# Reading an Interface: A Small Binder on a PfkB-Family Kinase Domain

Our target is the carbohydrate kinase PfkB domain-containing protein from *Oliverpabstia intestinalis*, though the chain used here may be only one domain of it. Enzymes of this family typically move phosphate groups onto sugars and related small molecules. Everything I describe, structures and outcomes alike, came out of computation, and nothing was measured at the bench.

The target chain: MRLAAIGDNCVDFYEKQGWAYPGGNAVNVAAYGRQLGMDAAYLGWIGTDNFGDMMQEKLKEQDVETVRMQRKQGKTAITYIELLDGDRKFGEDFLNVLEGFQLSDGDLQYLAGFLNKALEGEPLKRCMEAGAKKAALTISHFGAW

The starting binder, a minibinder: NDDDLVKKIFILKFYNKRTGRTTLVIIVPDDGITLEEMKEVEKKVDKLIDLMTADPDVEAKKYVIN

Modelled complex:
């Protein structure tokens, strides 16, 4: 069973403690998918900085596929977190390299075609045909996705 | 024989109310699974949603494609 998660990531940085953890909903759901025995991939961007290195390493340790994750020149997205009496308080949130995030044109066309039919309640075969039709205009291809 | 086999794809949309950001998830079960195996897949999909929505800032929507 295969899962692909598309969206944001960030480093959750506890500045006072010096702790850094992988975060962001797309990364989190990919990691949970692995814990549940799914094959999981994350599609998104990380920076070329040390936080980007940490994100790549942690995803690899969790066996999340990162073949379509890209390293972009700049800083990895970061969310500053403060602990107040054991509770997390979210501080500033910086997108950094994610400000320009986009999938390849072929990926976007396939997803757009697929989702357009899926949200209309069309059968899977028609959703896949619509995705492939859209992607053919850009010579790109998701295989089984 | 082939009538015992089922095919479903799951699309999940997670929205974070704190950040305003959306995550899209596509889940593709293996080919040639039985109805009983699909029920186990559906339990895992629902568990995934429960894990994500344990964060009160996260809302989820599930779409099933047959």
């Amino acid at each position: 069973m295969r899962l692909a998660a598309i969206g944001d990531n960030c480093v959750d940085f506890y500045e006072k403690q010096g702790w850094a953890y992988p975060g962001g909903n797309a990364v989190n759901v990919a990691a949970y998918g692995r814990q549940l025995g799914m094959d999981a991939a994350y599609l998104g961007w990380i920076g070329t900085d040390n936080f980007g290195d940490m994100m790549q390493e942690k995803l690899k340790e969790q066996d999340v596929e990162t073949v379509r994750m890209q390293r972009k020149q700049g800083k990895t997205a970061i969310t500053y977190i403060e602990l107040l009496d054991g509770d997390r308080k979210f501080g500033e949130d910086f997108l950094n390299v994610l400000e320009g995030f986009q999938l390849s044109d072929g990926d976007l066309q396939y997803l757009a075609g697929f989702l357009n039919k899926a949200l209309e309640g069309e059968p899977l075969k028609r959703c896949m045909e619509a995705g492939a039709k859209k992607a053919a205009l850009t010579i790109s291809h998701f295989g089984a996705w | 024989n082939d009538d015992d086999l089922v095919k479903k794809i799951f699309i999940l949309k997670f929205y974070n109310k704190r950040t305003g950001r959306t995550t899209l998830v596509i889940i593709v079960p293996d080919d040639g699974i039985t109805l009983e195996e699909m029920k186990e897949v559906e339990k895992k999909v629902d568990k995934l949603i429960d894990l994500m929505t344990a964060d009160p800032d996260v809302e989820a929507k599930k779409y099933v494609i047959n």

## The site and how the starting design met it

The site combined an exposed strand, a helix beside it, and a greasy patch further along the chain. The binder's second strand lined up with the target's first, pairing backbone to backbone through L24, I26 and V28 with the target's I6, A4 and R2. The binder's first helix lay against the target helix running from N25 to L36, with L48, L51 and M52 facing V29, Y32 and their neighbors. Binder residues I9, I11 and I65 reached the greasy patch around the target's L115 and L124. At the rim, the binder's R21 formed a salt bridge with the target's D8.

## The outer loops, the second strand and the helix face

Trial 1 paired K7A with R18H, both in binder loops. Carrying K7A and R18H, the binder was predicted to bind worse than the current lead, which stayed as it was. K7 had rested against the target's L124, and R18 against F90; neither replacement kept a steady contact. The shorter side chains probably gave up useful reach, though the pair can't tell us which loss mattered.

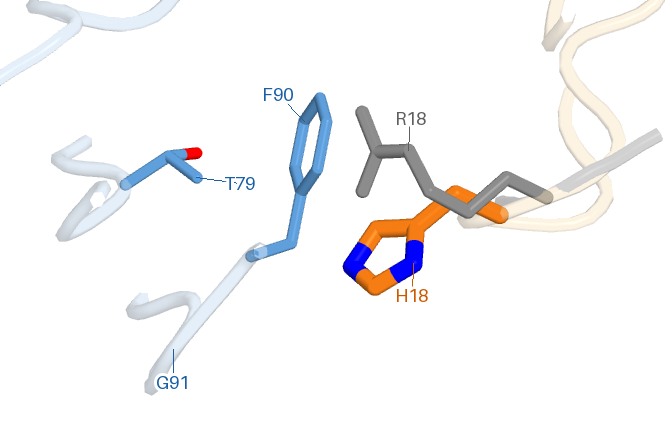
Close-up of R18H, with the old side chain in gray, the new one in orange, and target residues T79, F90 and G91 in blue. Only one of the repeated predictions is pictured each time, with dashes for its possible hydrogen bonds; some don't hold up in repeat predictions, and the text doesn't count them.

Trial 2 paired T23L, on the second strand, with K44L, on the helix. The double variant was predicted likely to bind the target less avidly than the current lead, so it was set aside. L23 touched more of the target, including A5, I6 and V29, but T23's hydrogen bond to the backbone of A26 was gone. L44 still met M1 and L36, without K44's hydrogen bond to the backbone of L36. The pose shifted too, and R21 lost its salt bridge with D8. My inference is that the added grease didn't repay the lost polar contacts.

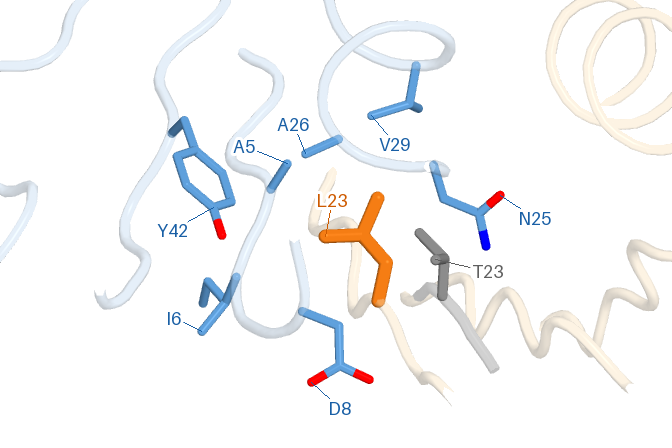
Close-up of T23L with target residues A5, I6, D8, N25, A26, V29 and Y42.

Trial 3 put L48Y and L51Y together on the helix. If I had to sum up that pair in a word, it'd be worse, and by a large predicted margin; the current lead stayed. L48 had sat against the target's V29, Y32 and L36, and L51 against Y32. With both tyrosines in place, the model gave no placement reliable enough to read contacts from. Two bulkier, more polar rings may simply not have suited a surface that had held two leucines.

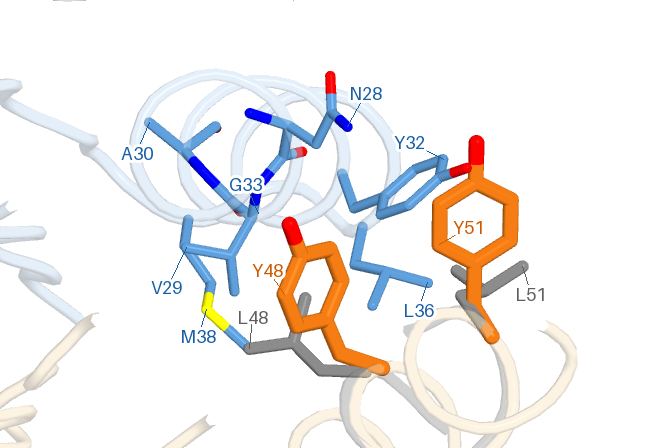
L48Y and L51Y laid onto the earlier design's pose, with target residues N28, V29, A30, Y32, G33, L36 and M38.

## The central strand and its flanks

Trial 4 was L24R, in the middle of the second strand. As a variant of the current lead, L24R was predicted to be an equally effective binder of the target, and the lead didn't change. The backbone pairing with I6 survived. The arginine's side chain reached L103 and L108 and made a salt bridge with D105, while in the shifted pose T23 lost its hydrogen bond to the backbone of A26. Perhaps the new charge pairing and the lost hydrogen bond roughly cancelled.

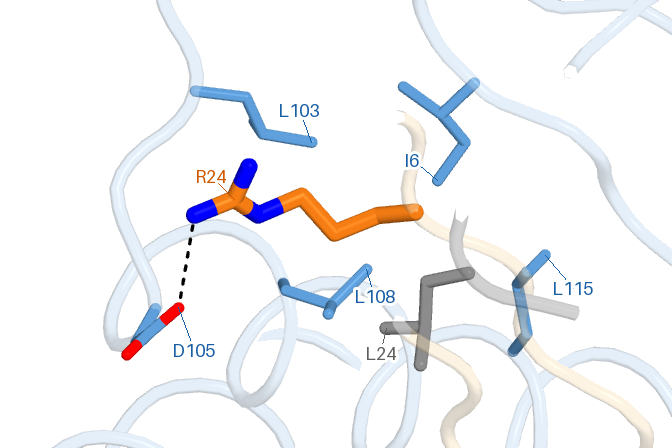
Close-up of L24R with target residues I6, L103, D105, L108 and L115.

Trial 5 was Y63H, on the binder's third strand. Relative to the current lead, Y63H was predicted likely to be neutral for binding the target, and it wasn't carried forward. Y63 had leaned on the target's L119; H63 held nothing steadily. The likeliest reading is that this contact contributed little to the predicted binding.

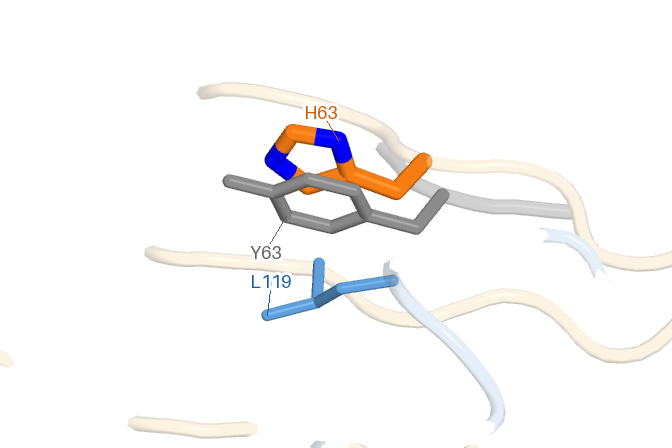
Close-up of Y63H with target residue L119.

Trial 6 paired L24I with P29F, in the loop after the second strand. The double variant looked, in the prediction, like a worse binder than the current lead, which was kept. I24 held its backbone pairing with I6 and gained contact with L108. F29, like P29 before it, only grazed M1. Nearby, D30 exchanged a hydrogen bond to the backbone of M1 for a salt bridge with R2. These contacts don't explain the decline, and the two mutations weren't separated.

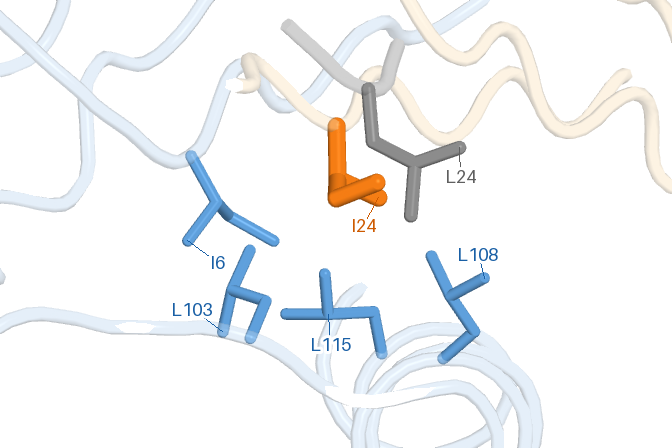
Close-up of L24I with target residues I6, L103, L108 and L115.

Trial 7 paired I9V, on the first strand, with V28L, on the second. Carrying both, the binder was predicted to bind like the current lead, which stayed in place. V9 still touched L124 but let go of F114. L28 kept its backbone pairing with R2 and found W145. All four side chains are greasy, which probably explains why modest changes in size were tolerated.

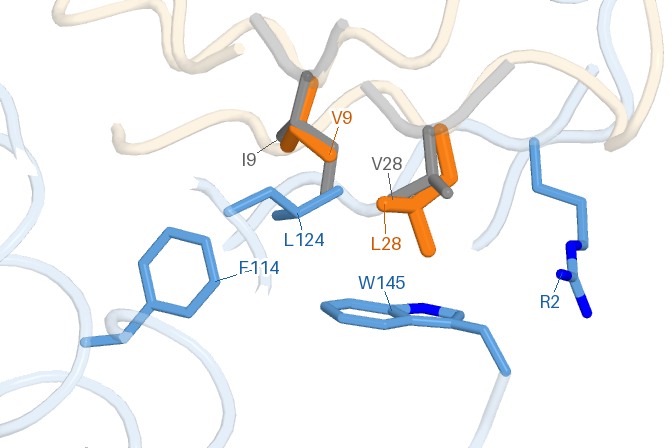
Close-up of V28L and I9V with target residues R2, F114, L124 and W145.

## The first strand meets the target helix

Trial 8 paired F14Y, on the first strand, with L51Q, on the helix. The double variant was predicted likely to bind the target less avidly than the current lead, and it was dropped. Y14 still met V29, and Q51 still met Y32, so the contacts alone don't account for the loss. Both mutations did bring polarity to greasy positions, which is a plausible cause, but the trial can't divide the blame.

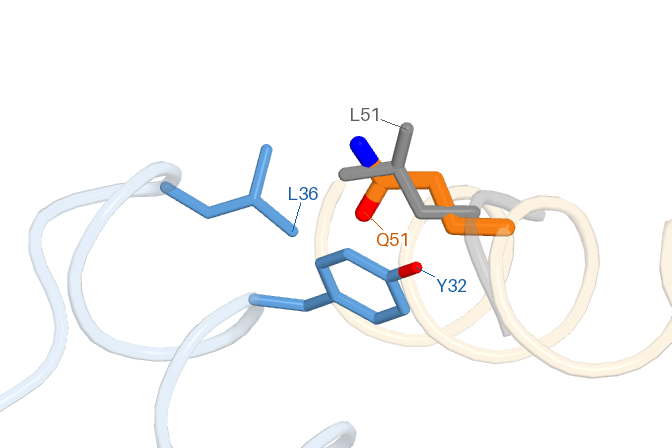
Close-up of L51Q with target residues Y32 and L36.

Trial 9 combined F14Y with M52H, one position further along the helix. In a word, the pair was worse, and the predicted drop was large; the current lead stayed. Y14 again kept V29. M52 had touched N25, N28, V29 and Y32; H52 lost N25, kept the others, and added a hydrogen bond to the backbone of V29. Here, too, polar groups replaced greasier ones, and the extra hydrogen bond evidently didn't compensate in the model.

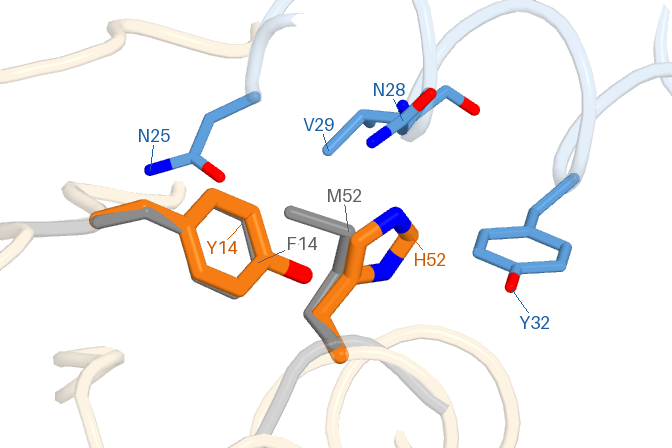
Close-up of M52H and F14Y with target residues N25, N28, V29 and Y32.

Trial 10 paired I11L, on the first strand, with V25A, on the second. As a variant of the current lead, this one was predicted to be an equally effective binder of the target, and the lead held its place. L11 came only lightly near L111 and L115, where I11 had sat firmly against L115. A25 made only slight contact with A4, A5 and V29, in place of V25's fuller hold on L3, A5 and V29. I27 did pick up M38, but whether that offset the thinner contacts is unclear.

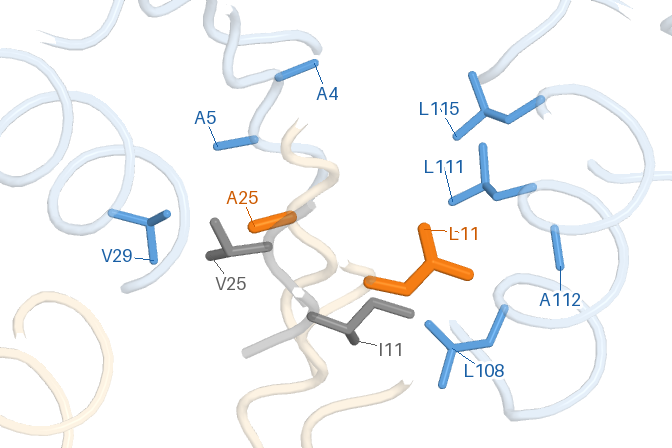
Close-up of V25A and I11L with target residues A4, A5, V29, L108, L111, A112 and L115.

Trial 11 set R21K beside V28L, both on the second strand. Relative to the current lead, the pair was predicted likely to be neutral for binding the target, so nothing was carried forward. R21 had touched L95 and bridged to D8. K21 stayed against D8, though without a clear salt bridge. L28 kept its pairing with R2 and met F114. Lysine's positive charge beside the negative D8 probably preserved much of what arginine had offered.

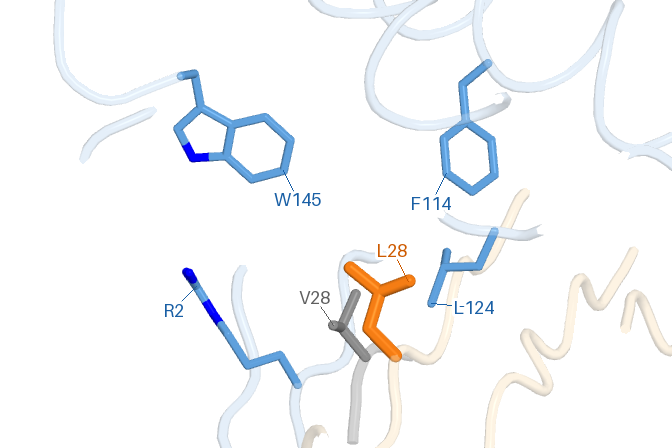
Close-up of V28L with target residues R2, F114, L124 and W145.

## The second strand and the helix, revisited

Trial 12 paired R21L with V25W on the second strand. The double variant looked like a far worse binder than the current lead in the prediction, and it was left behind. Before the change, R21 held D8 and L95, while V25 nestled among L3, A5 and V29. Afterward, neither new side chain could be placed reliably. Losing a positive charge near D8 and forcing a large ring into V25's place could each have hurt; which one did, we can't say.

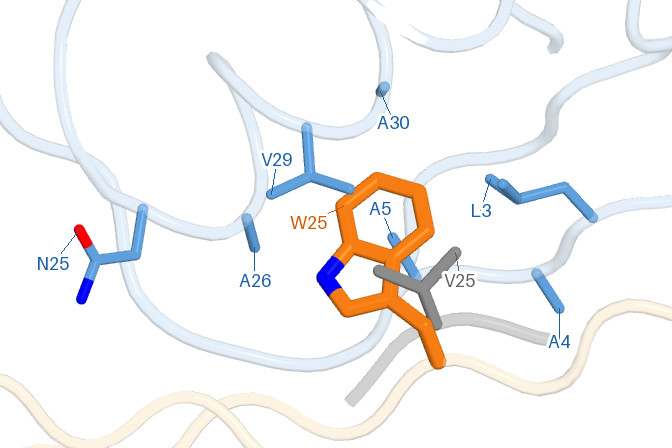
Close-up of V25W with target residues L3, A4, A5, N25, A26, V29 and A30.

Trial 13 paired K7V, in the first loop, with L51M, on the helix. Carrying both, the binder was predicted to bind like the current lead, which remained unchanged. V7 lost the contact with L124. M51 kept Y32 and reached L36 as well. Methionine is greasy, as leucine is, so it plausibly served the same role at this position.

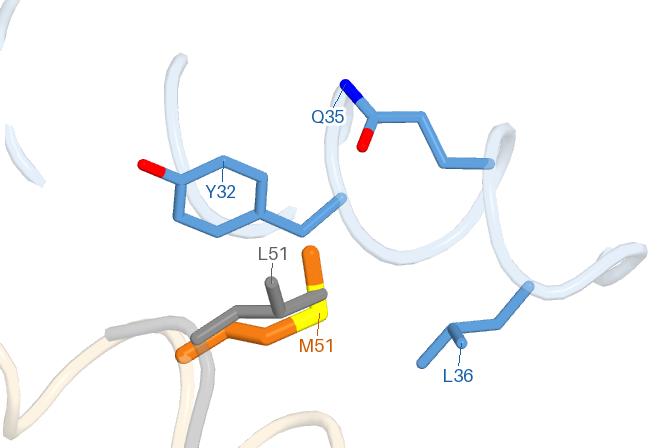
Close-up of L51M with target residues Y32, Q35 and L36.

Trial 14 paired N16S, on the first strand, with L48A, on the helix. The double variant was predicted likely to bind the target far less avidly than the current lead, which stayed. S16 brushed N25 much as N16 had. A48, however, kept only a faint touch on L36 and lost V29 and Y32. The missing greasy bulk at 48 is the likelier cause, though the pair doesn't prove it.

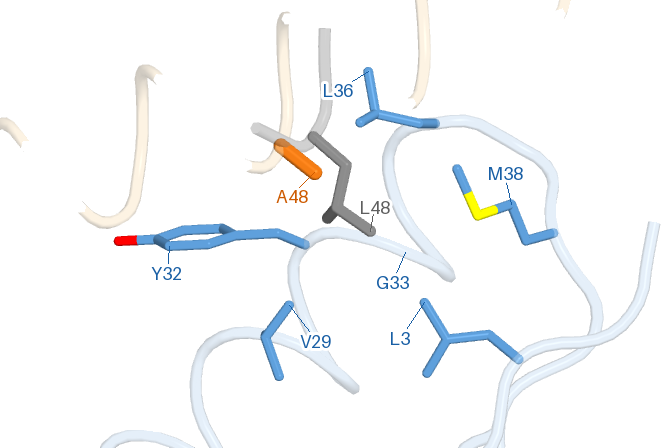
Close-up of L48A with target residues L3, V29, Y32, G33, L36 and M38.

Trial 15 was K44Q, alone on the helix. In a word, K44Q was neutral, at least as predicted, and the current lead kept its lysine. Q44 still rested on M1 and still made a hydrogen bond to the backbone of L36. Since glutamine is polar but uncharged, the hydrogen bond probably mattered more here than the charge.

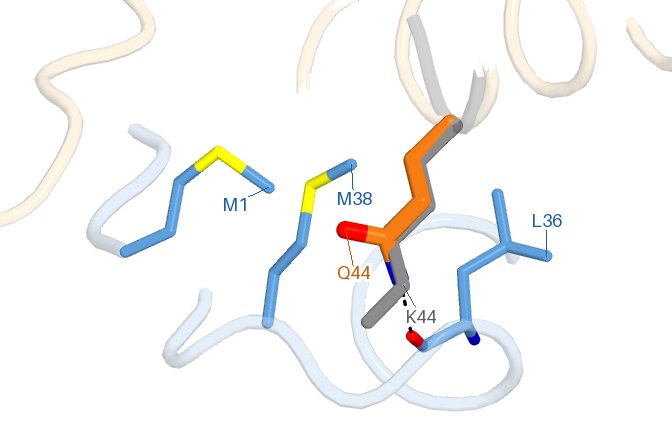
Close-up of K44Q with target residues M1, L36 and M38.

## The strand ends and the helix's outer side

Trial 16 paired K13I, on the first strand, with T22D, on the second. As a variant of the current lead, this one was predicted to be a stronger binder of the target, and both mutations were carried forward. Position 13 had no steady contact before or after. T22 had brushed I6 and G7, and D22 brushed only G7, while neighboring L24 gained contact with I6. That is too little to explain the gain, or to divide it between the two mutations.

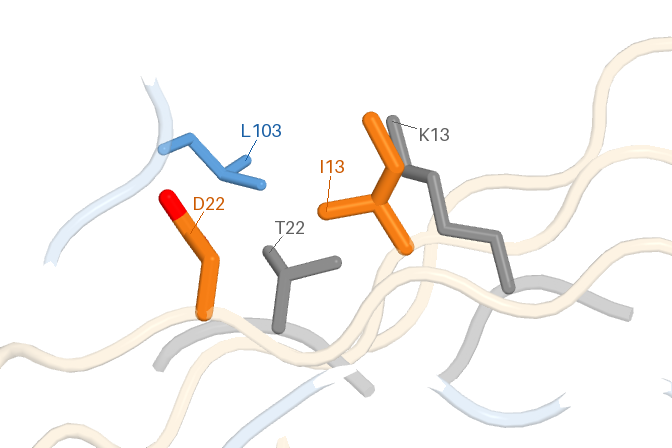
Close-up of T22D and K13I with target residue L103.

Trial 17 was F14L, tested by itself on the new lead. Relative to that lead, F14L was predicted likely to be neutral for binding the target, and F14 was retained. L14 still sat against V29, although T23 lost its hydrogen bond to the backbone of A26. A greasy side chain seems to have been enough here, with no strict need for an aromatic ring.

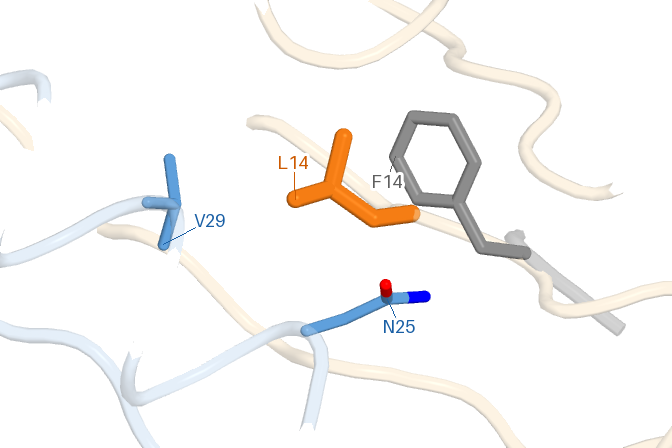
Close-up of F14L with target residues N25 and V29.

Trial 18 was K43E, on the helix. The K43E variant looked like a better binder than the current lead in the prediction, and it became the new lead. Neither K43 nor E43 held the target steadily. Elsewhere, I26 gained L115 and D30 gained a salt bridge with R2, while I27 and K44 both lost M1. Any benefit was therefore probably indirect, and the contacts don't show how it arose.

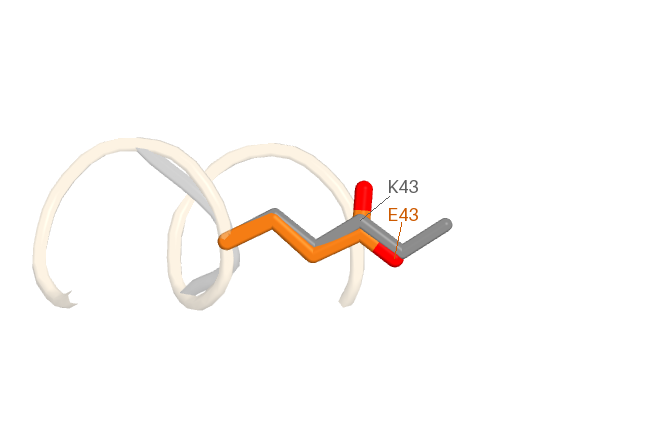
K43E, with the old binder laid onto the new pose; no target residue lies close enough to be drawn.

Trial 19 was I13K, which returned position 13 to its original lysine while D22 and E43 stayed. Carrying I13K, the binder was predicted to bind worse than the current lead, so I13 was kept. I13 had lightly touched G131 and A135; K13 held neither. L24 also lost G131, V28 lost L115, and D30 lost its salt bridge with R2, while I27 regained M1. A greasy side chain probably suited this spot better than a charged one, which suggests that K13I had contributed to the gain in trial 16.

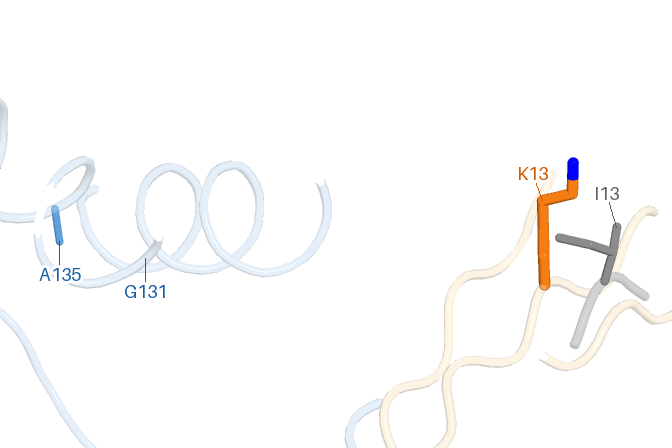
Close-up of I13K with target residues G131 and A135.

## The design that came out

The final lead carried K13I, T22D and K43E, and was predicted to bind far better than the starting design.

The final binder: NDDDLVKKIFILIFYNKRTGRDTLVIIVPDDGITLEEMKEVEEKVDKLIDLMTADPDVEAKKYVIN

In its modelled complex, the strand pairing and the helix contacts remained. D22 now made a hydrogen bond to T138, R18 added a salt bridge with D93, and D30 held both R2 and the backbone of M1. I11 and I65 met C127.

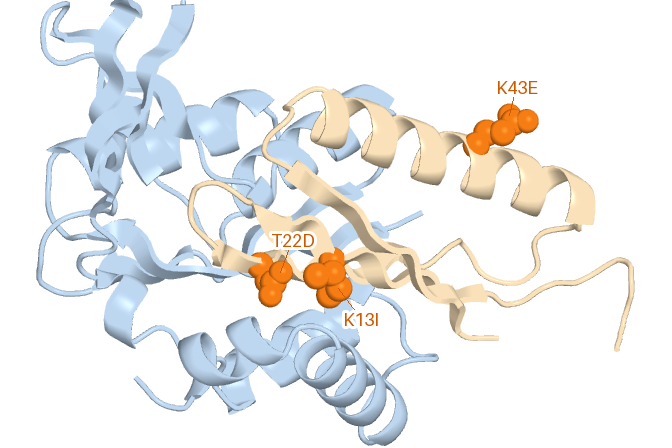
The whole final complex, with the target in pale blue, the binder in pale orange, and the side chains that differ from the start as orange spheres.

## What this target wants from a binder

The predictions favored a greasy helix face against the target's V29, Y32 and L36. Position 48 seemed to want leucine's bulk: alanine and tyrosine both appeared in variants that were far worse, though always with a partner mutation. Position 51 accepted methionine alongside K7V, while glutamine and tyrosine appeared only in losing pairs. Methionine remained the safest choice at 52. At 14, leucine alone did as well as phenylalanine, whereas tyrosine appeared only in losing pairs.

On the second strand, backbone pairing with the target's R2, A4 and I6 formed the frame. Position 24 tolerated arginine, and 28 accepted valine or leucine. Position 25 favored a small or medium greasy side chain, with tryptophan a risk. A positive charge at 21 suited D8, and a side chain able to make hydrogen bonds suited 44. Threonine at 23 and arginine at 18 were worth keeping, though their replacements were tested only in pairs.

The clearest single-mutation lessons were isoleucine over lysine at 13, at least with D22 and E43 present, and glutamate over lysine at 43, for reasons the contacts leave open. D22 came along with a gain but was never tested alone. Above all, the predictions advise against putting polar groups on the greasy helix face, trimming its bulk, or trading the rim's hydrogen bonds and charges for grease.